The binder covers a patch of uroporphyrinogen-III synthase from Gammaproteobacteria made of largely nonpolar helical residues and neighboring loops, with accessible backbone groups and a few charged side chains. It is a 65-residue minibinder with three helices.

Target sequence: MGKGLLLTRPAGFNDALTVACRQQGIPSFEAPLIKIVPCSTPLIEPRFAQPEAGQVQIYTSRNAVMFADPVILANARRPEVRVFGVGSATASQLKNLGIDAIAPQKPGSEALLELPFFKQIRNLQVTLVTGLGGRELLETTLRDRGATVVRVACYAREKVIRPDLDQIVSTRGFDHILITSVDLLAGLTANLGGPLISSVTLCVTAPRIASAAVDQGYQRIISAEDASSDRIVSALADIIWSR

Starting binder sequence: SKSEKSERFLKDYIEIKKIQRRLMKRGELSEQDERFIKRFAKSYVKQFGGISEEELIELIIKQGQ

Folding the sequences together gives this model.
Amino acid sequence: MGKGLLLTRPAGFNDALTVACRQQGIPSFEAPLIKIVPCSTPLIEPRFAQPEAGQVQIYTSRNAVMFADPVILANARRPEVRVFGVGSATASQLKNLGIDAIAPQKPGSEALLELPFFKQIRNLQVTLVTGLGGRELLETTLRDRGATVVRVACYAREKVIRPDLDQIVSTRGFDHILITSVDLLAGLTANLGGPLISSVTLCVTAPRIASAAVDQGYQRIISAEDASSDRIVSALADIIWSR
Amino acid sequence: SKSEKSERFLKDYIEIKKIQRRLMKRGELSEQDERFIKRFAKSYVKQFGGISEEELIELIIKQGQ
């Protein structure tokens, strides 16, 4: 039993992968390292009640869609509002809400800023629906290009301390760890004992995460390029059952 | 007061997020959760406007799906 998948994403984000693991006979254990919470003054300000021609909304994450003020989402449904997600998963979540959103083919703020629309945004009003903290690249670049940017921070990430993590990994054998963000990696490193860092296997979903993992001392890193549950499980099945 | 209303609204909004998480995990709402959503939507629209009760309820439910 020394080979199982540790699921560290926030509660509620691991259900599809848990089902996929069960279907393939791969043990999994849910141990969230980040908790997603609403911001303390969440909604009413800035209330964006005036969609006009040339109005733009950008959602930086699935959490931004989940925690956005309902008034902002209602405005996003109107045809005069142009709506973007920084990745296809975010855009799909918006589509489930009846919001027609565009995403770049490659996810990320850099790819979004390269779309033709964002090359000529002078005097447009952009609502950036996001979480507390994070990168300032979108906000800074859009303002430099002449847009008026209103930042709406609708959620925060709280770190979770797990004193039991070493036992889960080493004693219970959940030593293959899915890491889908740099924040989760930082949480893992903060909770995981030093000897285990060199011995666990990380399953990462982006090159940026892989690079950060190498810098933090992780030595066994595999790629789950599209982060779909089937792809992650297939990669793990090859590794776990070949041993 | 305004401070008391803001604190009560935040508590209710946090409960809405818990309800949405339950809906996401279980695929259905309890009768108690449905009643809470409806009361929240009525109070929200009375206090803030900008959206109908029907659209607000729909969005809350769809955010949890």
């Amino acid at each position: 039993m020394g080979k199982g998948l540790l699921l560290t994403r926030p509660a509620g984000f691991n259900d599809a992968l848990t089902v996929a693991c069960r279907q393939q006979g791969i043990p999994s254990f849910e141990a969230p390292l980040i908790k997603i919470v609403p911001c303390s003054t969440p909604l009413i300000e800035p209330r964006f009640a005036q969609p006009e021609a040339g109005q733009v909304q950008i959602y930086t994450s699935r959490n931004a869609v989940m925690f956005a003020d309902p008034v902002i989402l209602a405005n996003a449904r109107r045809p005069e509002v142009r709506v973007f997600g920084v990745g296809s998963a975010t855009a799909s979540q918006l589509k489930n809400l009846g919001i027609d959103a565009i995403a770049p083919q490659k996810p990320g703020s850099e790819a979004l800023l390269e779309l033709p629309f964002f090359k000529q945004i002078r005097n447009l009003q952009v609502t950036l629906v996001t979480g507390l903290g994070g990168r300032e690249l979108l906000e800074t670049t859009l303002r430099d290009r002449g847009a008026t940017v209103v930042r709406v921070a609708c959620y925060a990430r709280e770190k979770v301390i797990r004193p039991d993590l070493d036992q889960i990994v080493s004693t219970r054998g959940f030593d293959h760890i899915l890491i889908t963000s740099v924040d989760l990696l930082a949480g893992l490193t903060a909770n995981l004992g030093g000897p285990l860092i060199s011995s666990v296997t990380l399953c990462v979903t982006a090159p940026r995460i892989a690079s950060a993992a190498v810098d933090q001392g992780y030595q066994r890193i595999i790629s789950a390029e599209d982060a779909s549950s089937d792809r992650i499980v297939s990669a793990l099945a090859d590794i776990i059952w070949s041993r | 007061s305004k401070s008391e209303k803001s604190e009560r609204f935040l508590k209710d909004y946090i409960e809405i997020k818990k309800i949405q998480r339950r809906l996401m995990k279980r695929g259905e709402l309890s009768e108690q959760d449905e009643r809470f959503i409806k009361r929240f939507a009525k109070s929200y629209v009375k206090q803030f406007g900008g959206i109908s009760e029907e659209e607000l309820i729909e969005l809350i439910i769809k955010q949890g799906q």

All structures and effects described here come from computation, not from laboratory measurement. Substitutions are always in the binder, and each mutant is compared with the template, the best design up to that point.

M24E+K25A lowers predicted affinity. In the template's first helix, M24 rests on target M66, while K25 has no stable partner. The mutant cannot be placed reliably. A charge replacing a nonpolar contact is a plausible cause, although the two substitutions are not separated.

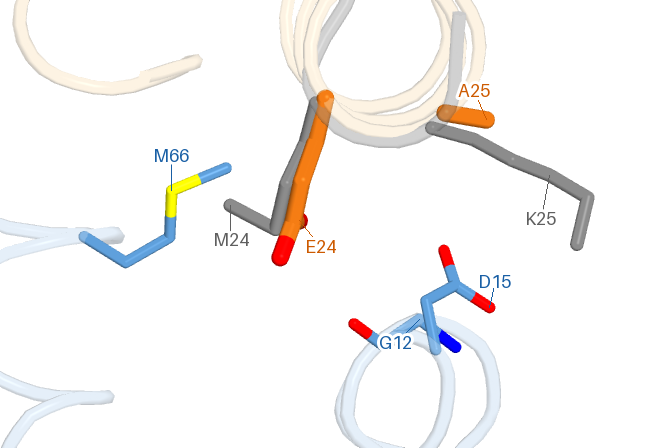
M24E+K25A overlaid on the template's pose near target G12, D15 and M66, with old side chains gray, new ones orange and target residues blue. Each close-up shows one of several predicted models, with close polar atoms joined by dashes; the description keeps to bonds found in a majority of the models.

E58D+L59F gives a large predicted loss. On the template's third helix, E58 forms a salt bridge with target R77, and L59 lies against target L73, A74 and R77. No dependable binding mode emerges for the mutant. Aspartate may be too short for the bridge, or phenylalanine too bulky for the leucine's site.

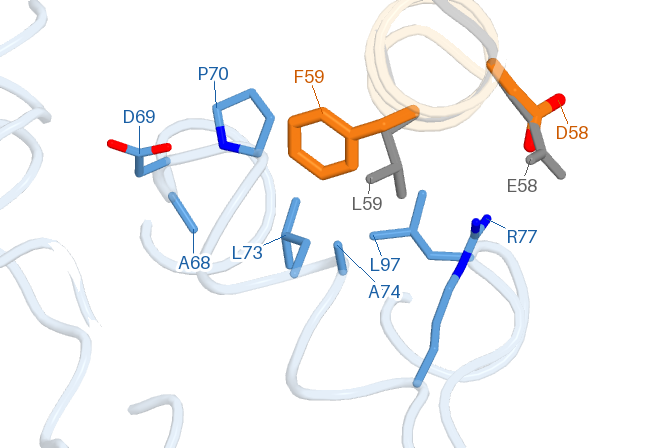
E58D+L59F overlaid on the template's pose near target P70, L73, A74 and R77.

E58R alone ranks lower. Its placement is uncertain, but the charge reversal presumably turns attraction to target R77 into repulsion.

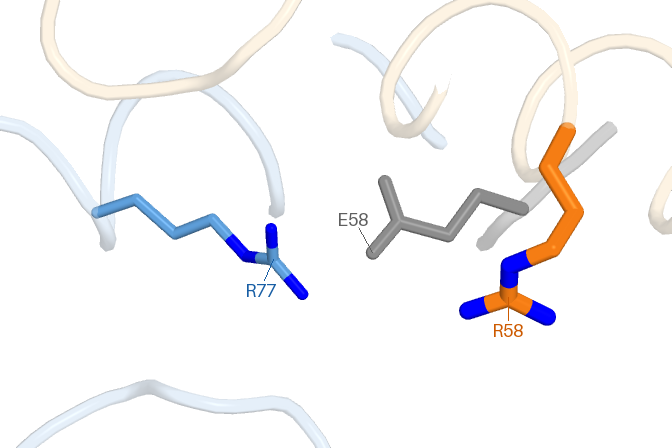
E58R beside target R77.

F9I+E55F+L56M is predicted to bind more weakly. In the template, F9 contacts target P42, L56 contacts target P70, and E55 lies on target A74 while pairing with R77. Phenylalanine cannot keep that salt bridge, but with three substitutions and no reliable model of the complex, the cause stays open.

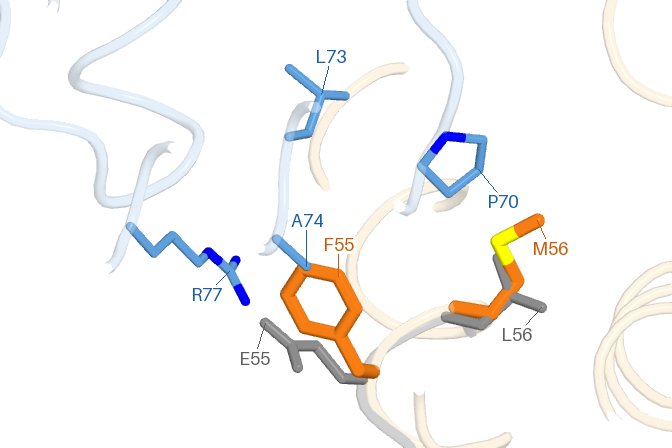
E55F and L56M overlaid on the template's pose near target P70, L73, A74 and R77.

With E58A+L59F+Q63N, predicted affinity is much lower. The template's Q63 hydrogen-bonds to the backbone of target V65, M66 and A68 and nestles against L73 and L97. Asparagine has the same amide on a shorter arm and may not reach. The mutant, whose pose is unresolved, also removes an acid facing target R77 and enlarges binder position 59, so any of the three could contribute.

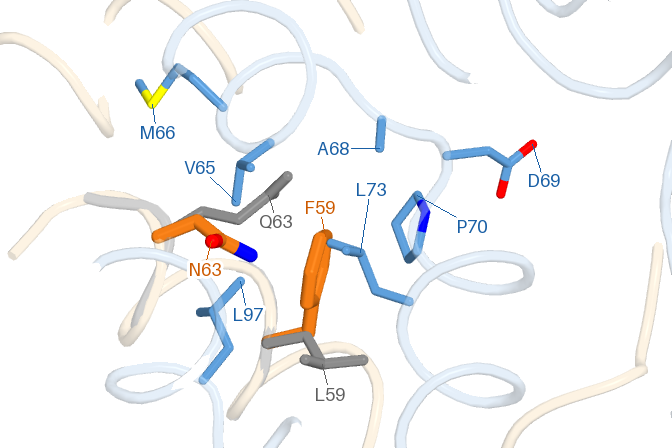
L59F and Q63N overlaid on the template's pose near target V65, M66, A68, L73 and L97.

Q63H by itself ranks far lower. No trustworthy pose is found, and here a single substitution is responsible. Histidine can form hydrogen bonds, but its rigid ring probably cannot meet the target backbone as the glutamine amide does.

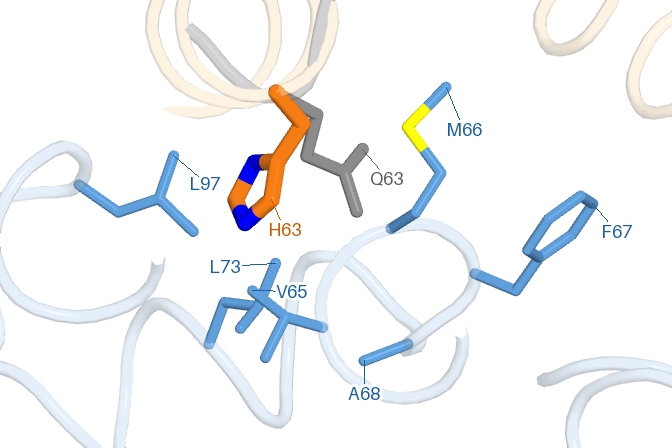
Q63H overlaid on the template's pose near target V65, M66, F67 and A68.

K2L+R21L+F48I brings a predicted gain and becomes the template. Binder position 2 has no steady contact before or after, and L21 gives up the arginine's faint contacts with target A11 and I36. Where F48 lies against target I44, I48 only grazes target A49 in this model, and binder I51 loses target V71. These contacts do not explain the gain.

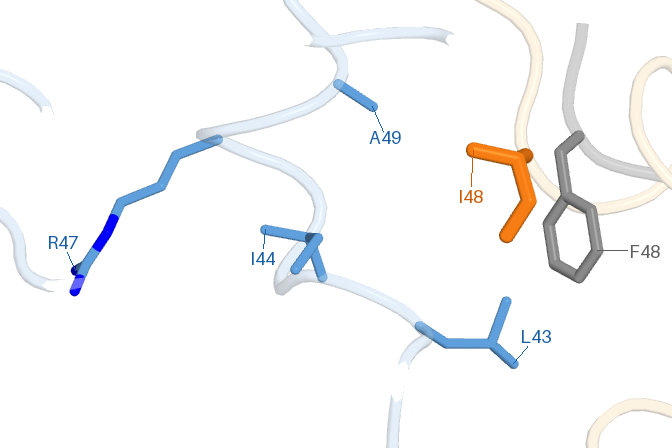
F48I near target L43, I44, R47 and A49.

K62L is predicted to bind more tightly and is carried forward. Both side chains lean on target L97, but the lysine also puts a positive charge close to target R77. Leucine likely helps by removing that repulsion while keeping the nonpolar contact. Elsewhere, binder F9 picks up target I44 and binder Y13 loses target P42.

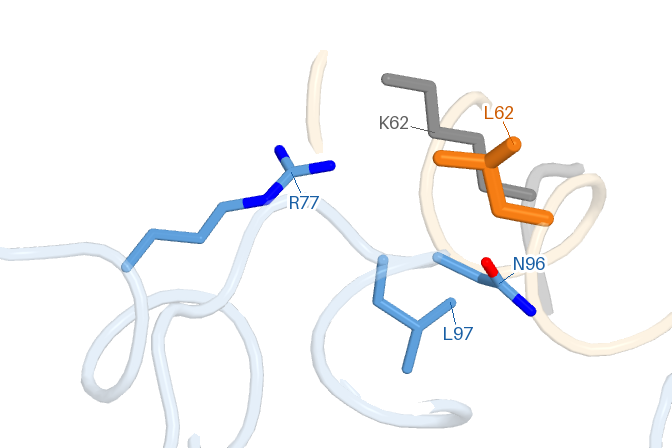
K62L near target R77, N96 and L97.

K25H+L62F ranks lower. H25 settles against target D15, which the lysine only brushes, and F62 retains the contact with target L97. Binder I48 loses a contact with target I44 seen in the current template. The aromatic ring may fit less well than leucine, but the contacts offer no clear cause.

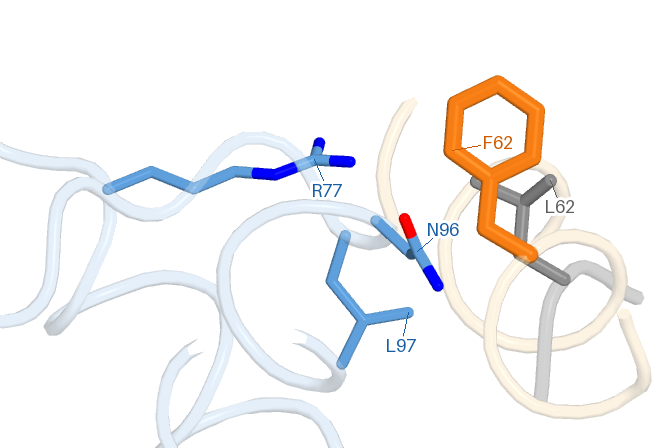
L62F near target R77, N96 and L97.

For I14A+L56V, predicted affinity is higher, and both substitutions join the template. A14 sits against target P38, which the isoleucine hardly contacts, and V56 stays on target P70. Binder L10 gains target P38 and C39, and binder L21 gains target A11, while binder K17 and I48 lose target P38 and I44, respectively. The smaller side chains may let the first helix settle closer to the target loop, though neither can be credited alone.

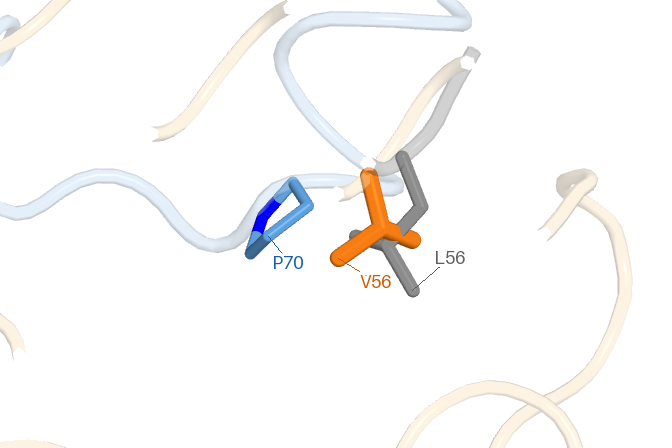
L56V beside target P70.

I48N+E55W+Q63K produces a large predicted loss. In this template I48 contacts target V71, E55 pairs with target R77, and Q63 bonds to the target backbone. The mutant has no well-defined pose. Its substitutions make a nonpolar contact polar, remove an acid and replace the amide with a cation, any of which could be costly.

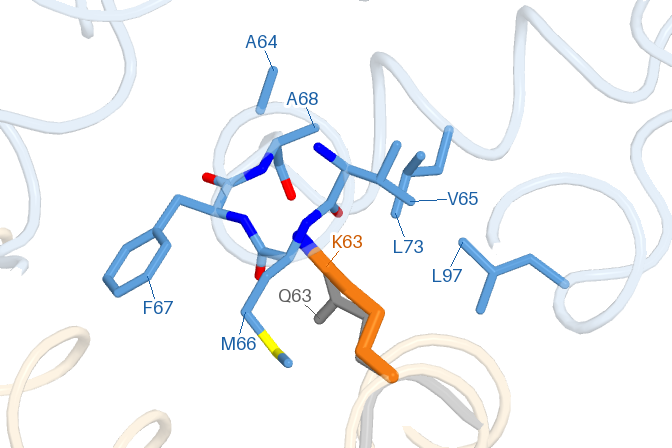
Q63K overlaid on the template's pose near target V65, M66, A68, L73 and L97.

S6A+Y13F+Q63E is predicted to bind far more weakly. A6 loses the serine's marginal contact with target I44. F13 lies against target P38 and F67 but lacks the hydroxyl that bonds to the backbone of target F67 and A68. E63 touches target M66 and makes none of the glutamine's backbone bonds, perhaps because a carboxylate cannot donate hydrogen bonds. Binder Y44 also loses its packing against target V71. The missing hydrogen bonds at both sites are the likeliest explanation.

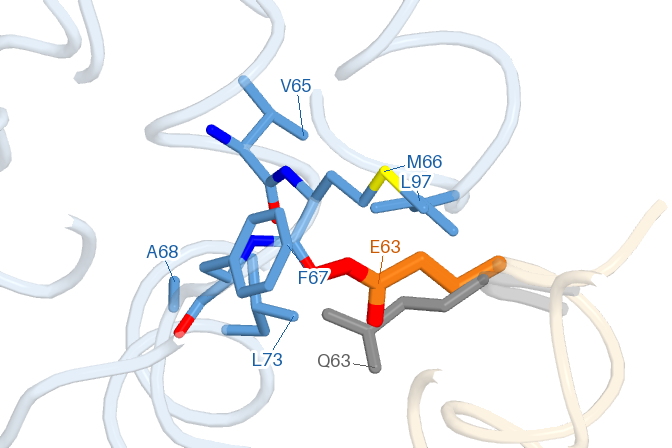
Q63E near target V65, M66, F67, A68, L73 and L97.

Y44W+L59D ranks much lower. The template's Y44 covers target P70 and V71 and hydrogen-bonds to the V71 backbone, while its L59 sits among target P70, L73, A74 and R77. The mutant cannot be positioned with confidence. Aspartate would put a charge on a mostly nonpolar surface, and tryptophan adds bulk without the tyrosine's hydroxyl.

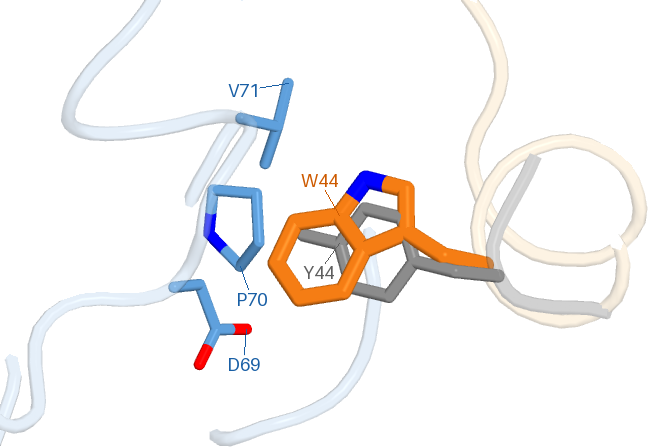
Y44W overlaid on the template's pose near target D69, P70 and V71.

L10S+K25E+E58R has lower predicted affinity. Binder L10 spans target P38, C39 and S40, whereas serine only skims S40. E25 loses the salt bridge that K25 makes with target E30 in this template, and R58 places a like charge beside target R77, consistent with the loss for E58R alone. Binder A14, L21 and L59 also each shed a contact, which new ones from binder K17 and Q20 apparently do not offset.

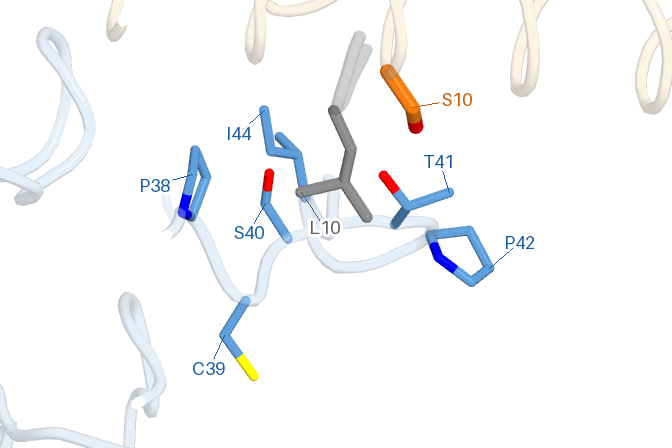
L10S near target P38, C39, S40 and P42.

S6D+L21F leaves predicted affinity essentially unchanged, and the template is retained. D6 meets target I44 more fully than serine does, but F21 has less contact with target A11 than leucine has. Binder L10 loses target P38 and C39, and binder A14 loses target P38. These shifts may cancel out or simply matter little.

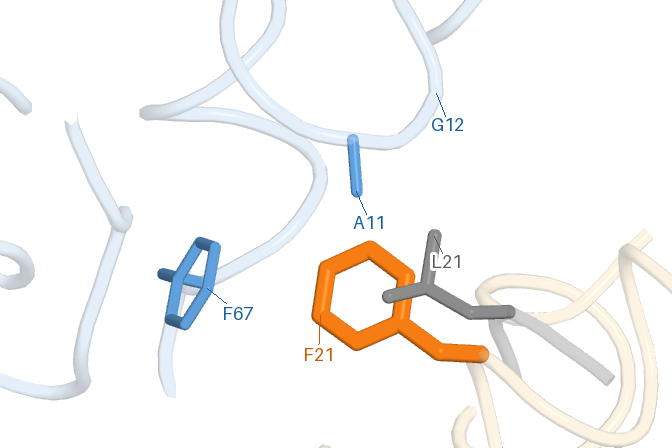
L21F near target A11, G12 and F67.

The best design overall carries K2L+I14A+R21L+F48I+L56V+K62L. It ranks far higher than the starting binder, and its interface is predicted with confidence.

Final binder sequence: SLSEKSERFLKDYAEIKKIQLRLMKRGELSEQDERFIKRFAKSYVKQIGGISEEEVIELIILQGQ

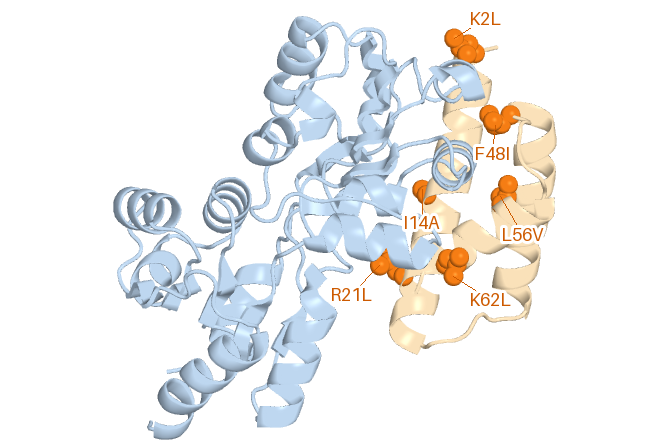
The final complex, with the target pale blue, the binder pale orange and side chains that differ from the start as orange spheres.

The predictions favor a binder that hydrogen-bonds to the target backbone from V65 to A68, using glutamine at binder position 63, tyrosine at 13 and lysine at 17. The evidence is strongest for Q63, since every mutant replacing it ranks far lower, while K17 is supported by its contacts only. Around these bonds, the favored binder lays Y44, I48, I51, V56 and L59 over the target's nonpolar stretch from P70 to A74, L10 and a small A14 on target P38, and M24 on target M66. Near target R77, the predictions prefer glutamates at binder positions 55 and 58 and an uncharged leucine at 62. They argue against positive charge beside target R77 and, less firmly because those substitutions come only in combinations, against losing the hydroxyl of binder Y13, putting an aromatic or acidic residue at 59, or making 10 or 24 polar.